Side-chain swaps in a nanobody designed against Ignicoccus ribosomal protein S18

The starting design was a nanobody modelled against 30S ribosomal protein S18 from Ignicoccus, with its CDR3 lying along a target strand.

Target sequence: MLSHIILHYDTSIVALIGDEIVGYAFSAVEVKRGKRCIHLLNIAVDPKFQGIGIGKAMLERIVEIACEKGIDCIVLEVSVANQRAIKFYEANGFKKVDLLKNYYPWGEDAYLMIRNIVKCRA

Starting nanobody: QVQLQESGGGLVQAGGSLRLSCAASGTTSNIVMMGWYRQAPGKEREFVATINNDGSTNYADSVKGRFTISRDNAKNTVYLQMNSLKPEDTAVYYCAVLRLIRGPRPRLQLYWGQGTQVTVSS

A model of the two together, with the target as the first chain:
């Protein structure tokens, strides 16, 4: 987690209570078909603190970063079996746009999900 | 360096109502979420309700339809209107604030208040 933050510091964020990490999101900028996107590589919130909006707050910060950088979208992959994560992303403006067959090493499929950046805060 | 001041707790008969308030002071820039947790004797602290900057809300299933969260952004104050109170709502209620810390190492920081006692008698 710490080493990943160092590698992706400008598009990543952590959530803390005191000095304890209770959530993180890390991402990197990619170019897909002439469109710059932030690739959300991982997002996690400590189970004790889930359901309260920390994940949403981290996503909204990443949207803010996208706006600051002139980036067109946020993209991610999620296991088709992970219904909780899918519902979380759909509630936060992501849509399924593709099915990636055998995406994981163990053969599981993933959805490709995208949130387009169409308006930024003034 | 956020200071949280809760008020509005007390003793109430079952079926009654209370309104909790929590004012945030100190370094209050970039508060992205405010909310309430509670802790009953012998139990772990549990989520009650949150409200984000965009006005979106989240409620624990046990309080949906009975509790209403709101905030006054100008005062950095969050409110919890608690109706149809039950003895199982008896707990210390804690204000929570999630703040985005900007700068070279941005992060989300969660702060707790000291708590206010709510006691619901049968």
């Amino acid at each position: 987690m710490l080493s990943h933050i160092i590698l992706h510091y400008d598009t990543s964020i952590v959530a803390l209570i005191g000095d304890e990490i209770v959530g993180y999101a890390f991402s990197a900028v990619e170019v897909k078909r002439g469109k710059r996107c932030i690739h959300l590589l991982n997002i996690a919130v400590d189970p004790k603190f889930q359901g309260i909006g920390i994940g949403k707050a981290m996503l909204e910060r990443i949207v803010e970063i996208a706006c600051e950088k002139g980036i067109d979208c946020i993209v991610l992959e999620v296991s088709v079996a992970n219904q909780r994560a899918i519902k979380f992303y759909e509630a936060n403006g992501f849509k399924k746009v593709d099915l990636l067959k055998n995406y994981y090493p163990w053969g599981e499929d993933a959805y490709l999900m995208i949130r387009n950046i169409v308006k930024c805060r003034a | 360096q956020v200071q949280l001041q809760e008020s509005g707790g007390g003793l109430v008969q079952a079926g009654g109502s209370l309104r909790l308030s929590c004012a945030a002071s100190g370094t209050t820039s970039n508060i992205v979420m405010m909310g309430w947790y509670r802790q009953a004797p012998g139990k772990e602290r549990e989520f009650v309700a949150t409200i984000n900057n965009d006005g979106s809300t989240n409620y624990a299933d046990s309080v949906k339809g009975r509790f209403t969260i709101s905030r006054d952004n100008a005062k950095n104050t969050v409110y919890l209107q608690m109706n149809s109170l039950k003895p199982e709502d008896t707990a210390v209620y804690y204000c929570a604030v999630l703040r985005l810390i900007r700068g070279p190492r941005p992060r989300l920081q969660l702060y707790w208040g000291q708590g206010t006692q709510v006691t619901v008698s049968s």

Residues are numbered sequentially along each chain, not by an antibody scheme, and belong to the nanobody unless marked as the target's. In CDR3, L108 and L110 made backbone hydrogen bonds to the strand carrying target V14 and L16, while L100 and R102 met the helix carrying target R61 and E64. Y37, F47 and T50 gathered around target I52 in a loop, and N52 and D54 of CDR2 faced target K56.

All structures were computed, and every binding change reflects how a prediction model rated the interface, not a measurement. Each mutant was made from, and compared with, the best design so far, called the parent.

1. L108N/L110F replaced two CDR3 leucines. L108 had packed against target I13, A15, A57 and M58, and L110 against target I17 and F49. The mutant was predicted to bind much more weakly, and no reliable pose emerged. A polar amide probably suited the hydrophobic patch under position 108 poorly, although the swaps were not separated here.

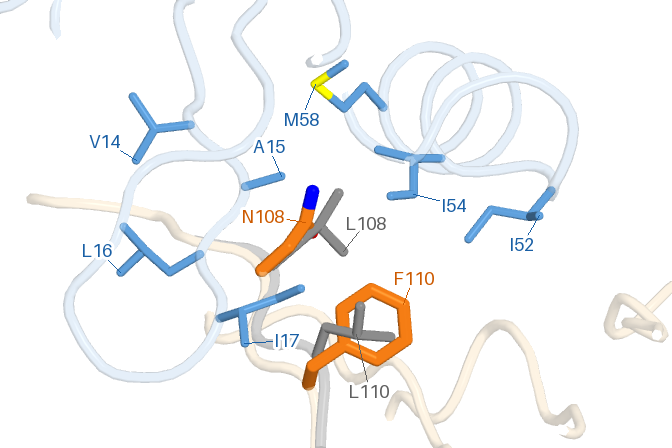
L108N/L110F near target A15, I17 and M58, with old side chains in gray, new ones in orange and target residues in blue. Each close-up shows one of several predicted models, with close polar atoms joined by dashes; a bond that most other predictions lack is treated as absent in the text.

2. D54N removed the CDR2 charge that had formed a salt bridge with target K56. Predicted affinity was far lower, and the nanobody could not be placed with confidence. Asparagine is nearly the same shape as aspartate, so the charge itself was probably what mattered.

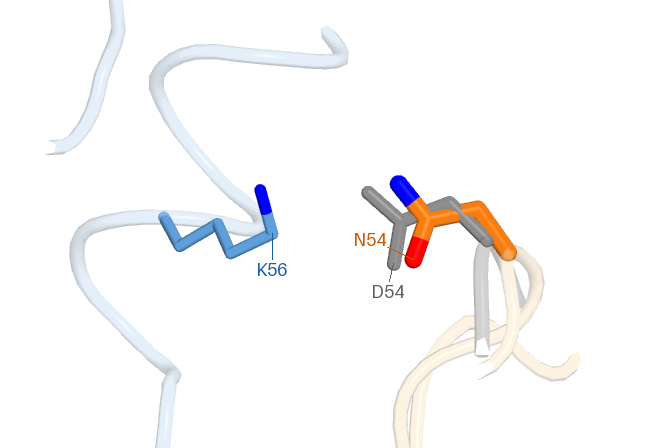
D54N beside target K56, with the mutant laid onto the parent's pose.

3. L108V/Q109W changed the leucine between the target's strand and helix, and a glutamine that touched target L16 and hydrogen-bonded to the backbone of target G18. The calculation strongly disfavored the pair and gave no dependable pose. Valine may have been too short for the patch, or tryptophan too bulky beside the strand.

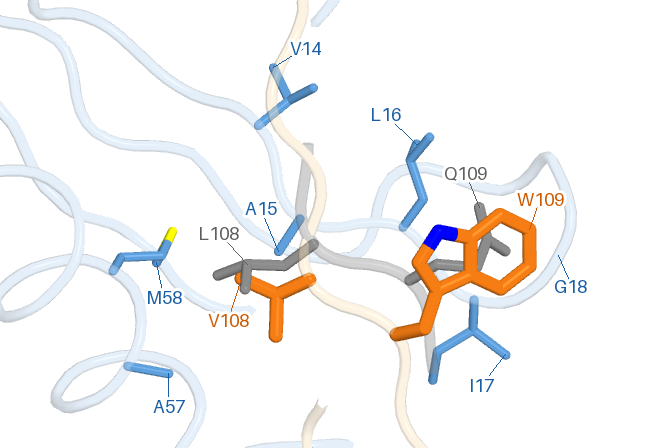
L108V/Q109W near target A15, L16, G18 and M58.

4. L110F, now alone, enlarged the side chain lying against target I17 and F49. This mutant was predicted to bind more tightly and became the parent. F110 kept the backbone bond to target L16 and the contact with target I17, and reached target I54 instead of F49. N52 and N58 gained hydrogen bonds to the target loop's backbone, while Y37 left target I52. The ring probably filled this hydrophobic area better, which also pointed to L108N as the liability in mutant 1.

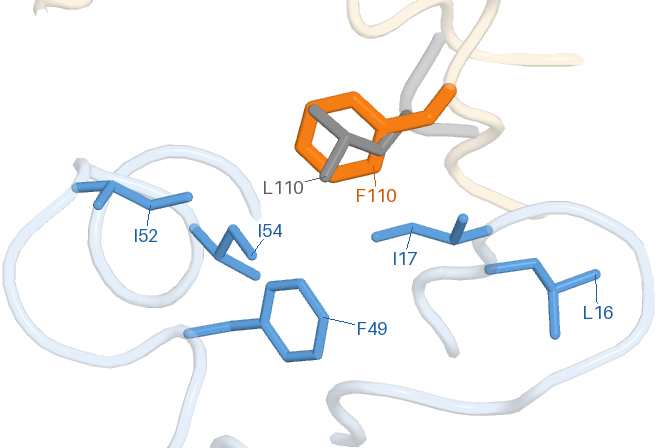
L110F among target I17, F49, I52 and I54.

5. L98I/L108M/F110T altered three CDR3 residues. L98 had only grazed target A57, L108 had occupied the patch around target A15 and M58, and F110 had rested on target I17 and I54. A much weaker binder was expected, and the pose was uncertain. Trading the ring for a small, polar threonine was a plausible cause, but the other swaps could have contributed.

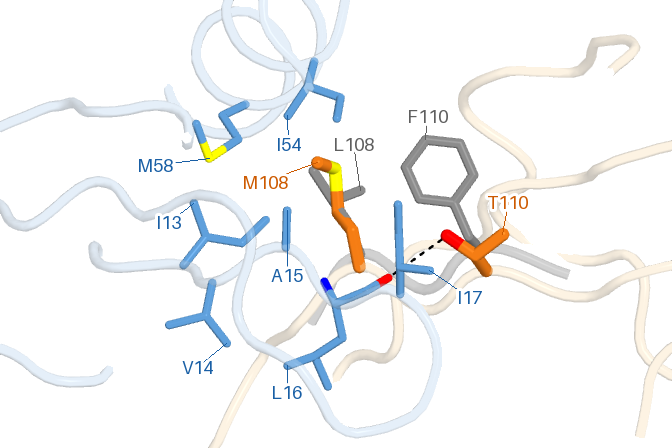
L108M/F110T near target A15, I17, I54 and M58.

6. N52Q/D54N/L108F changed both CDR2 residues facing target K56, along with the leucine over target A15 and M58. N52 had also hydrogen-bonded to the backbone of target G53. The mutant was heavily disfavored by the calculation, which found no trustworthy placement. D54N alone had done the same, so little could be learned about the other swaps.

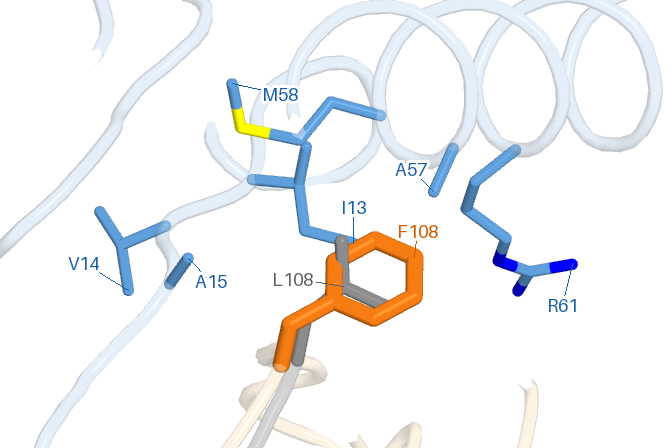
L108F near target I13, A15, M58 and R61.

7. R105V/P106S changed a stretch of CDR3 that did little at the interface: R105 had no stable contact, and P106 only brushed target I13. Predicted affinity was higher, and both swaps were carried forward. V105 packed on target Y9 and S12, and P104 also reached target Y9. S106 made backbone bonds with target S12 and V14, touched target I13 and hydrogen-bonded to target R61. Replacing proline frees a backbone NH, which probably helped extend the strand pairing, though valine may have shared the credit.

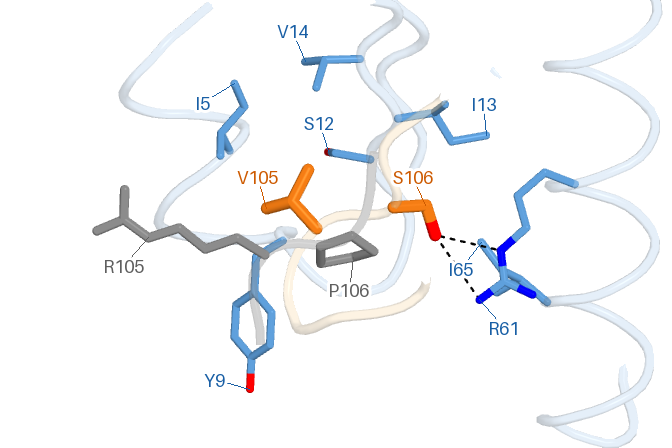
R105V/P106S near target Y9, S12, V14 and R61.

8. P104G/S106I/F110L replaced the proline on target Y9, the serine paired with target S12 and V14, and the ring on target I17 and I54. The mutant was expected to be a far weaker binder. Its pose shifted: I106 took over the backbone bonds to target V14 and L16 and much of the patch formerly under L108, while L110 and G104 made little or no contact. The strand had apparently slipped by two residues, perhaps because isoleucine offered a rival hydrophobic anchor.

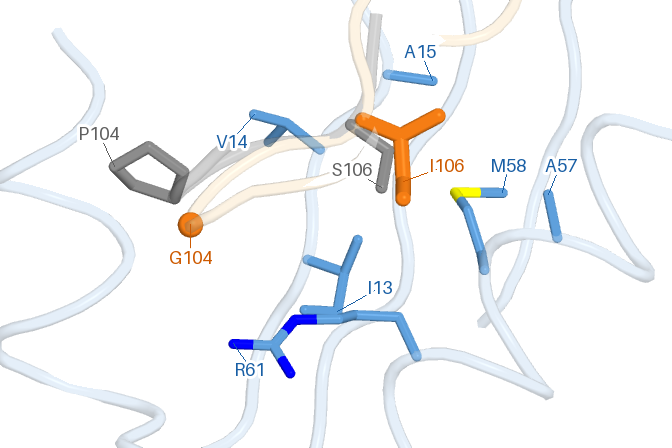
P104G/S106I near target I13, A15, M58 and R61, with the parent laid onto the mutant's pose.

9. T50S/L98I/R107Y involved a threonine that packed on and hydrogen-bonded to target I52, a leucine skimming target I54 and A57, and an arginine lying across target V14 and L16. Predicted affinity dropped sharply. S50 kept the hydrogen bond but, lacking the methyl group, lost the packing. Y107 covered the same residues as arginine, yet V105 and S106 lost their contacts with target S12. Both the loop and the strand seemed less firmly held, with no single swap clearly responsible.

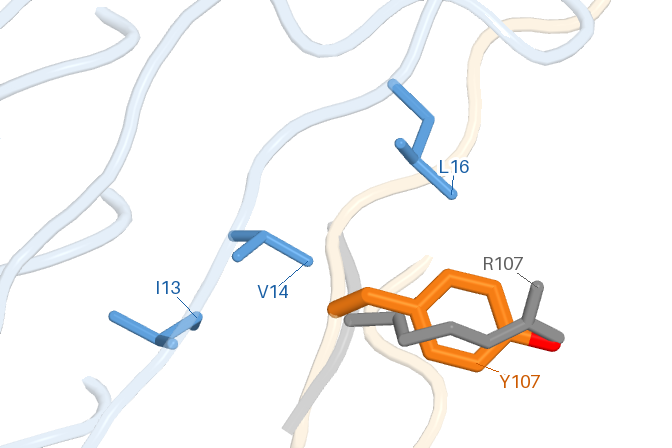
R107Y beside target I13, V14 and L16.

10. L98M/S106Y changed the leucine lightly touching target I54 and A57, and the serine beside target I13 and R61. Much weaker binding was predicted, with no settled pose. Tyrosine was probably too large for the serine's place between strand and helix, although L98M was not tested alone.

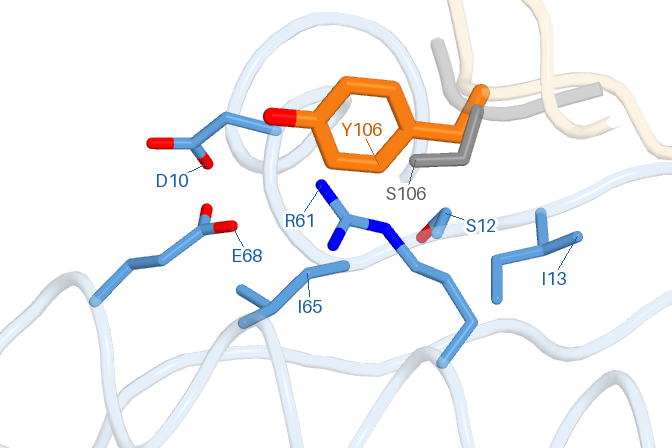
S106Y near target S12, I13, R61 and I65.

11. N58L/V105I/L108I replaced an asparagine that touched target G51 and bonded to the backbone of target I52, the valine on target Y9 and S12, and the leucine over target A15 and M58. The calculation disfavored this mutant by a wide margin. L58 barely reached the loop, and T50 and N52 lost their hydrogen bonds to it. I105 touched only target Y9, and I108 kept its backbone bonds but packed only on target A15 and A57. A looser hold on the loop was one possible explanation.

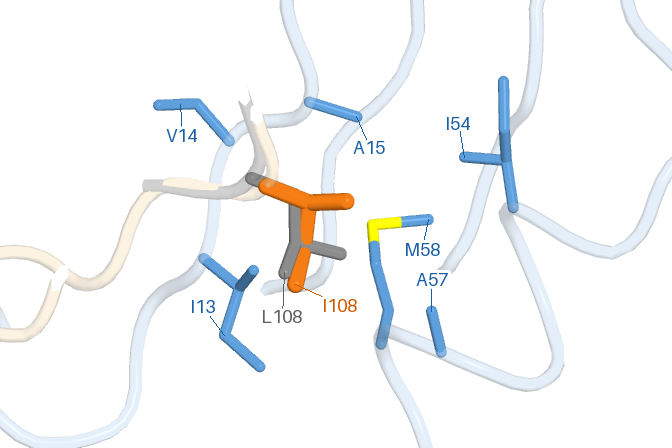
L108I near target I13, A15, A57 and M58.

12. M33A/L108I/Q109Y changed a CDR1 methionine resting on target G53, the same leucine, and the glutamine hydrogen-bonded to the backbone of target L16 and G18. The mutant was expected to be a stronger binder and became the parent. A33 hardly touched the target, I108 sat as in mutant 11, and Y109 packed on target L16 without the glutamine's bonds. Y37 gained packing on target I52 and a bond to the backbone of target Q50, and F47 reached target G51, while N52 and N58 lost contacts with the loop. Removing methionine may have let the loop settle toward the framework, but no swap was isolated. L108I was evidently tolerable in this combination.

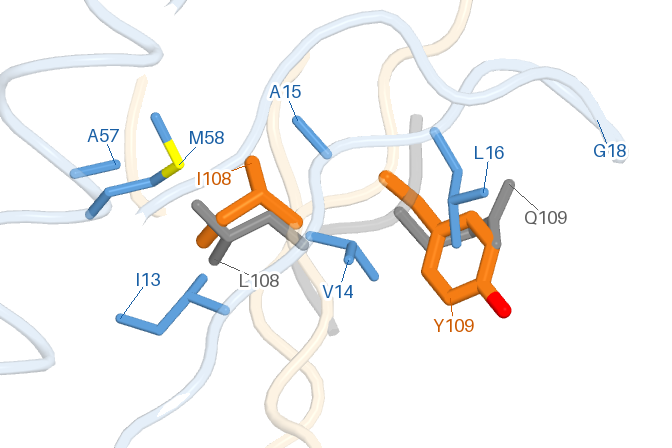
L108I/Q109Y near target A15, L16, G18 and A57.

13. I108F put a ring in place of the isoleucine on target A15 and A57. Predicted affinity was lower. F108 kept the backbone bonds and additionally reached target I13, M58 and R61, but F47 and L98 left target I52, and N52 left target K56. The larger side chain probably gained local contact at the expense of the fit elsewhere.

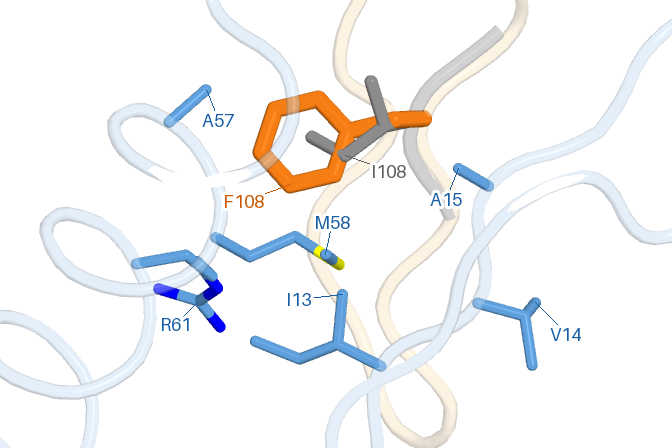
I108F near target I13, A15, M58 and R61.

14. A96V/L98I/S106Q changed an alanine just touching target I52, a leucine now packed on target I52, G53 and I54, and the serine next to target R61. The mutant was predicted to bind far more weakly and lacked a credible pose. Branching at 96 and 98 may have crowded the target loop, or glutamine may have been too long at 106.

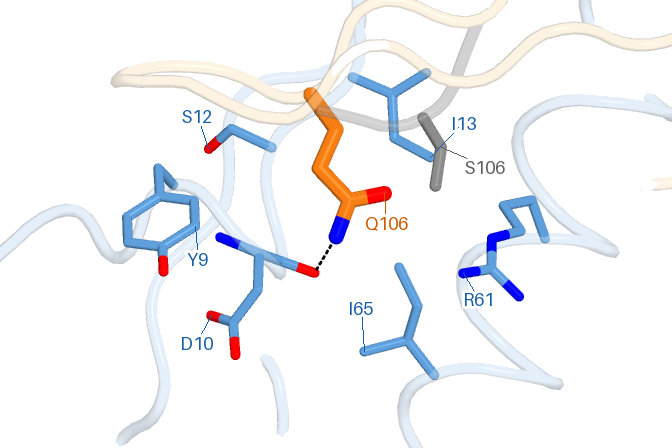
S106Q near target S12, I13, R61 and I65.

15. N52I/R102G/F110A replaced the asparagine against target K56, the arginine salt-bridged to target E64 and close to target R61, and the ring on target I17, F49 and I52. The calculation strongly disfavored the combination. The new isoleucine still touched target K56, but G102 made no steady contact, and A110 kept only its backbone bond and packing on target I17. Y37 and T50 also lost bonds to the loop. Losing the salt bridge and the ring probably outweighed any relief from repulsion with target R61.

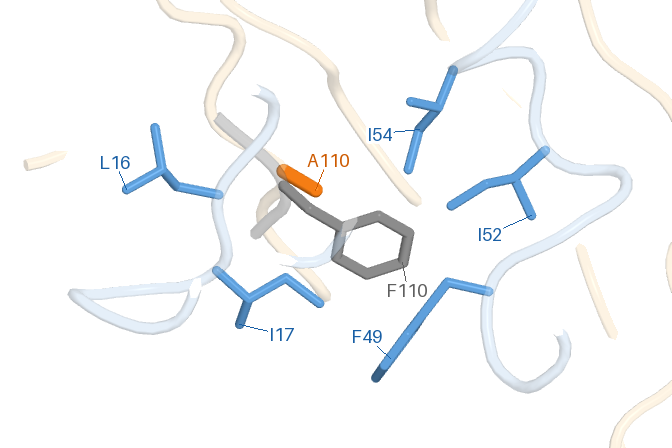
F110A near target I17, F49, I52 and I54.

16. D54N/L100V neutralized the partner of target K56 and shortened the leucine lying on target R61. A much weaker binder was expected. The pose moved, N54 lost steady contact, V100 scarcely reached target R61, and F47 came off the loop. R102 gained a salt bridge with target E68, but this apparently did not make up for the one lost at target K56.

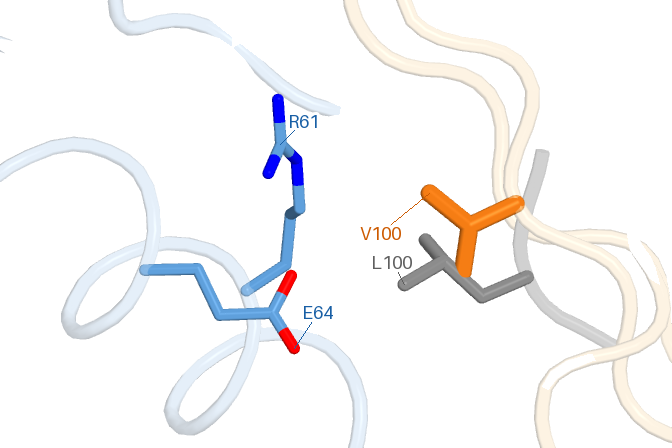
L100V beside target R61 and E64.

17. S56E/L98Y/V105F changed a serine at the fringe of target K56, the leucine on target I52, G53 and I54, and the valine on target Y9, S12 and I13. Predicted affinity was far lower. E56 paired with target R121 rather than the lysine, and F105 packed on target S12 and V14 with a backbone bond to target Y9. Y98 bonded to the backbone of target I52 and touched target A57, but no longer packed on the loop. Y37 and F47 also lost loop contacts, suggesting that the larger side chains disturbed the fit.

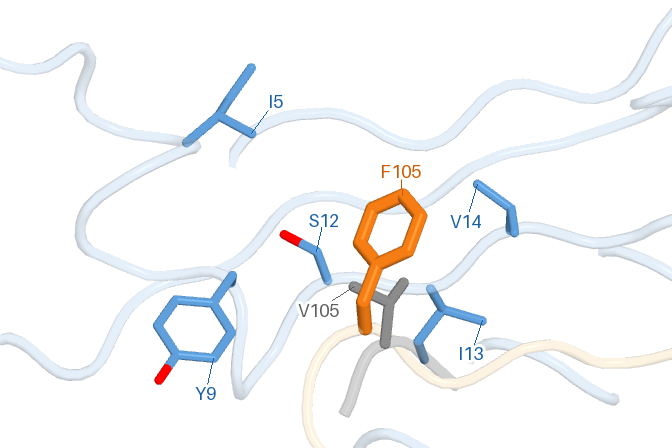
V105F near target Y9, S12, I13 and V14.

The best design was mutant 12, which differed from the start by M33A/R105V/P106S/L108I/Q109Y/L110F. It had a confidently modelled interface and was predicted to bind much more tightly than the starting nanobody.

Final nanobody: QVQLQESGGGLVQAGGSLRLSCAASGTTSNIVAMGWYRQAPGKEREFVATINNDGSTNYADSVKGRFTISRDNAKNTVYLQMNSLKPEDTAVYYCAVLRLIRGPVSRIYFYWGQGTQVTVSS

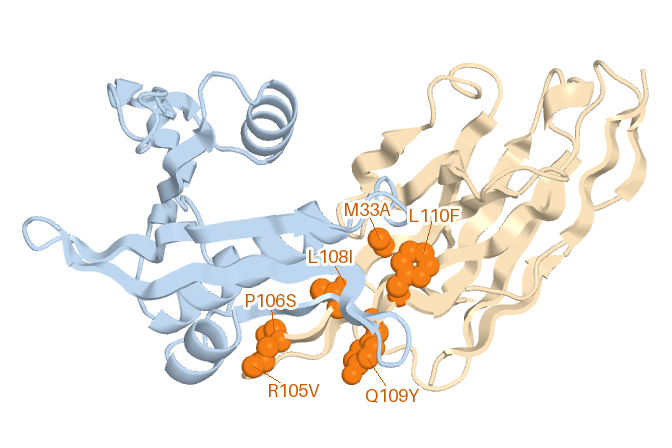
The final complex, with the target in pale blue, the nanobody in pale orange and the side chains that differ from the start as orange spheres.

Against this target, the predictions favored a CDR3 paired with the strand at target S12, V14 and L16 through the backbones of residues 106, 108 and 110. They favored a small polar serine at 106 beside target R61, leucine or isoleucine at 108 over target A15 and A57, and phenylalanine at 110 by target I17, F49 and I52. V105 and Y109 added packing along the strand, though neither was tested alone.

Elsewhere, the preferred arrangement kept a negative charge at 54 for target K56, and Y37, F47, T50 and L98 around target I52, with L100 and R102 facing target R61 and E64. The clearest things to avoid were neutralizing D54 and placing phenylalanine at 108, each disfavored as a single swap. Asparagine at 108, larger side chains at 106, smaller ones at 110 and replacements for L98 appeared only in disfavored combinations, so those cautions are less certain.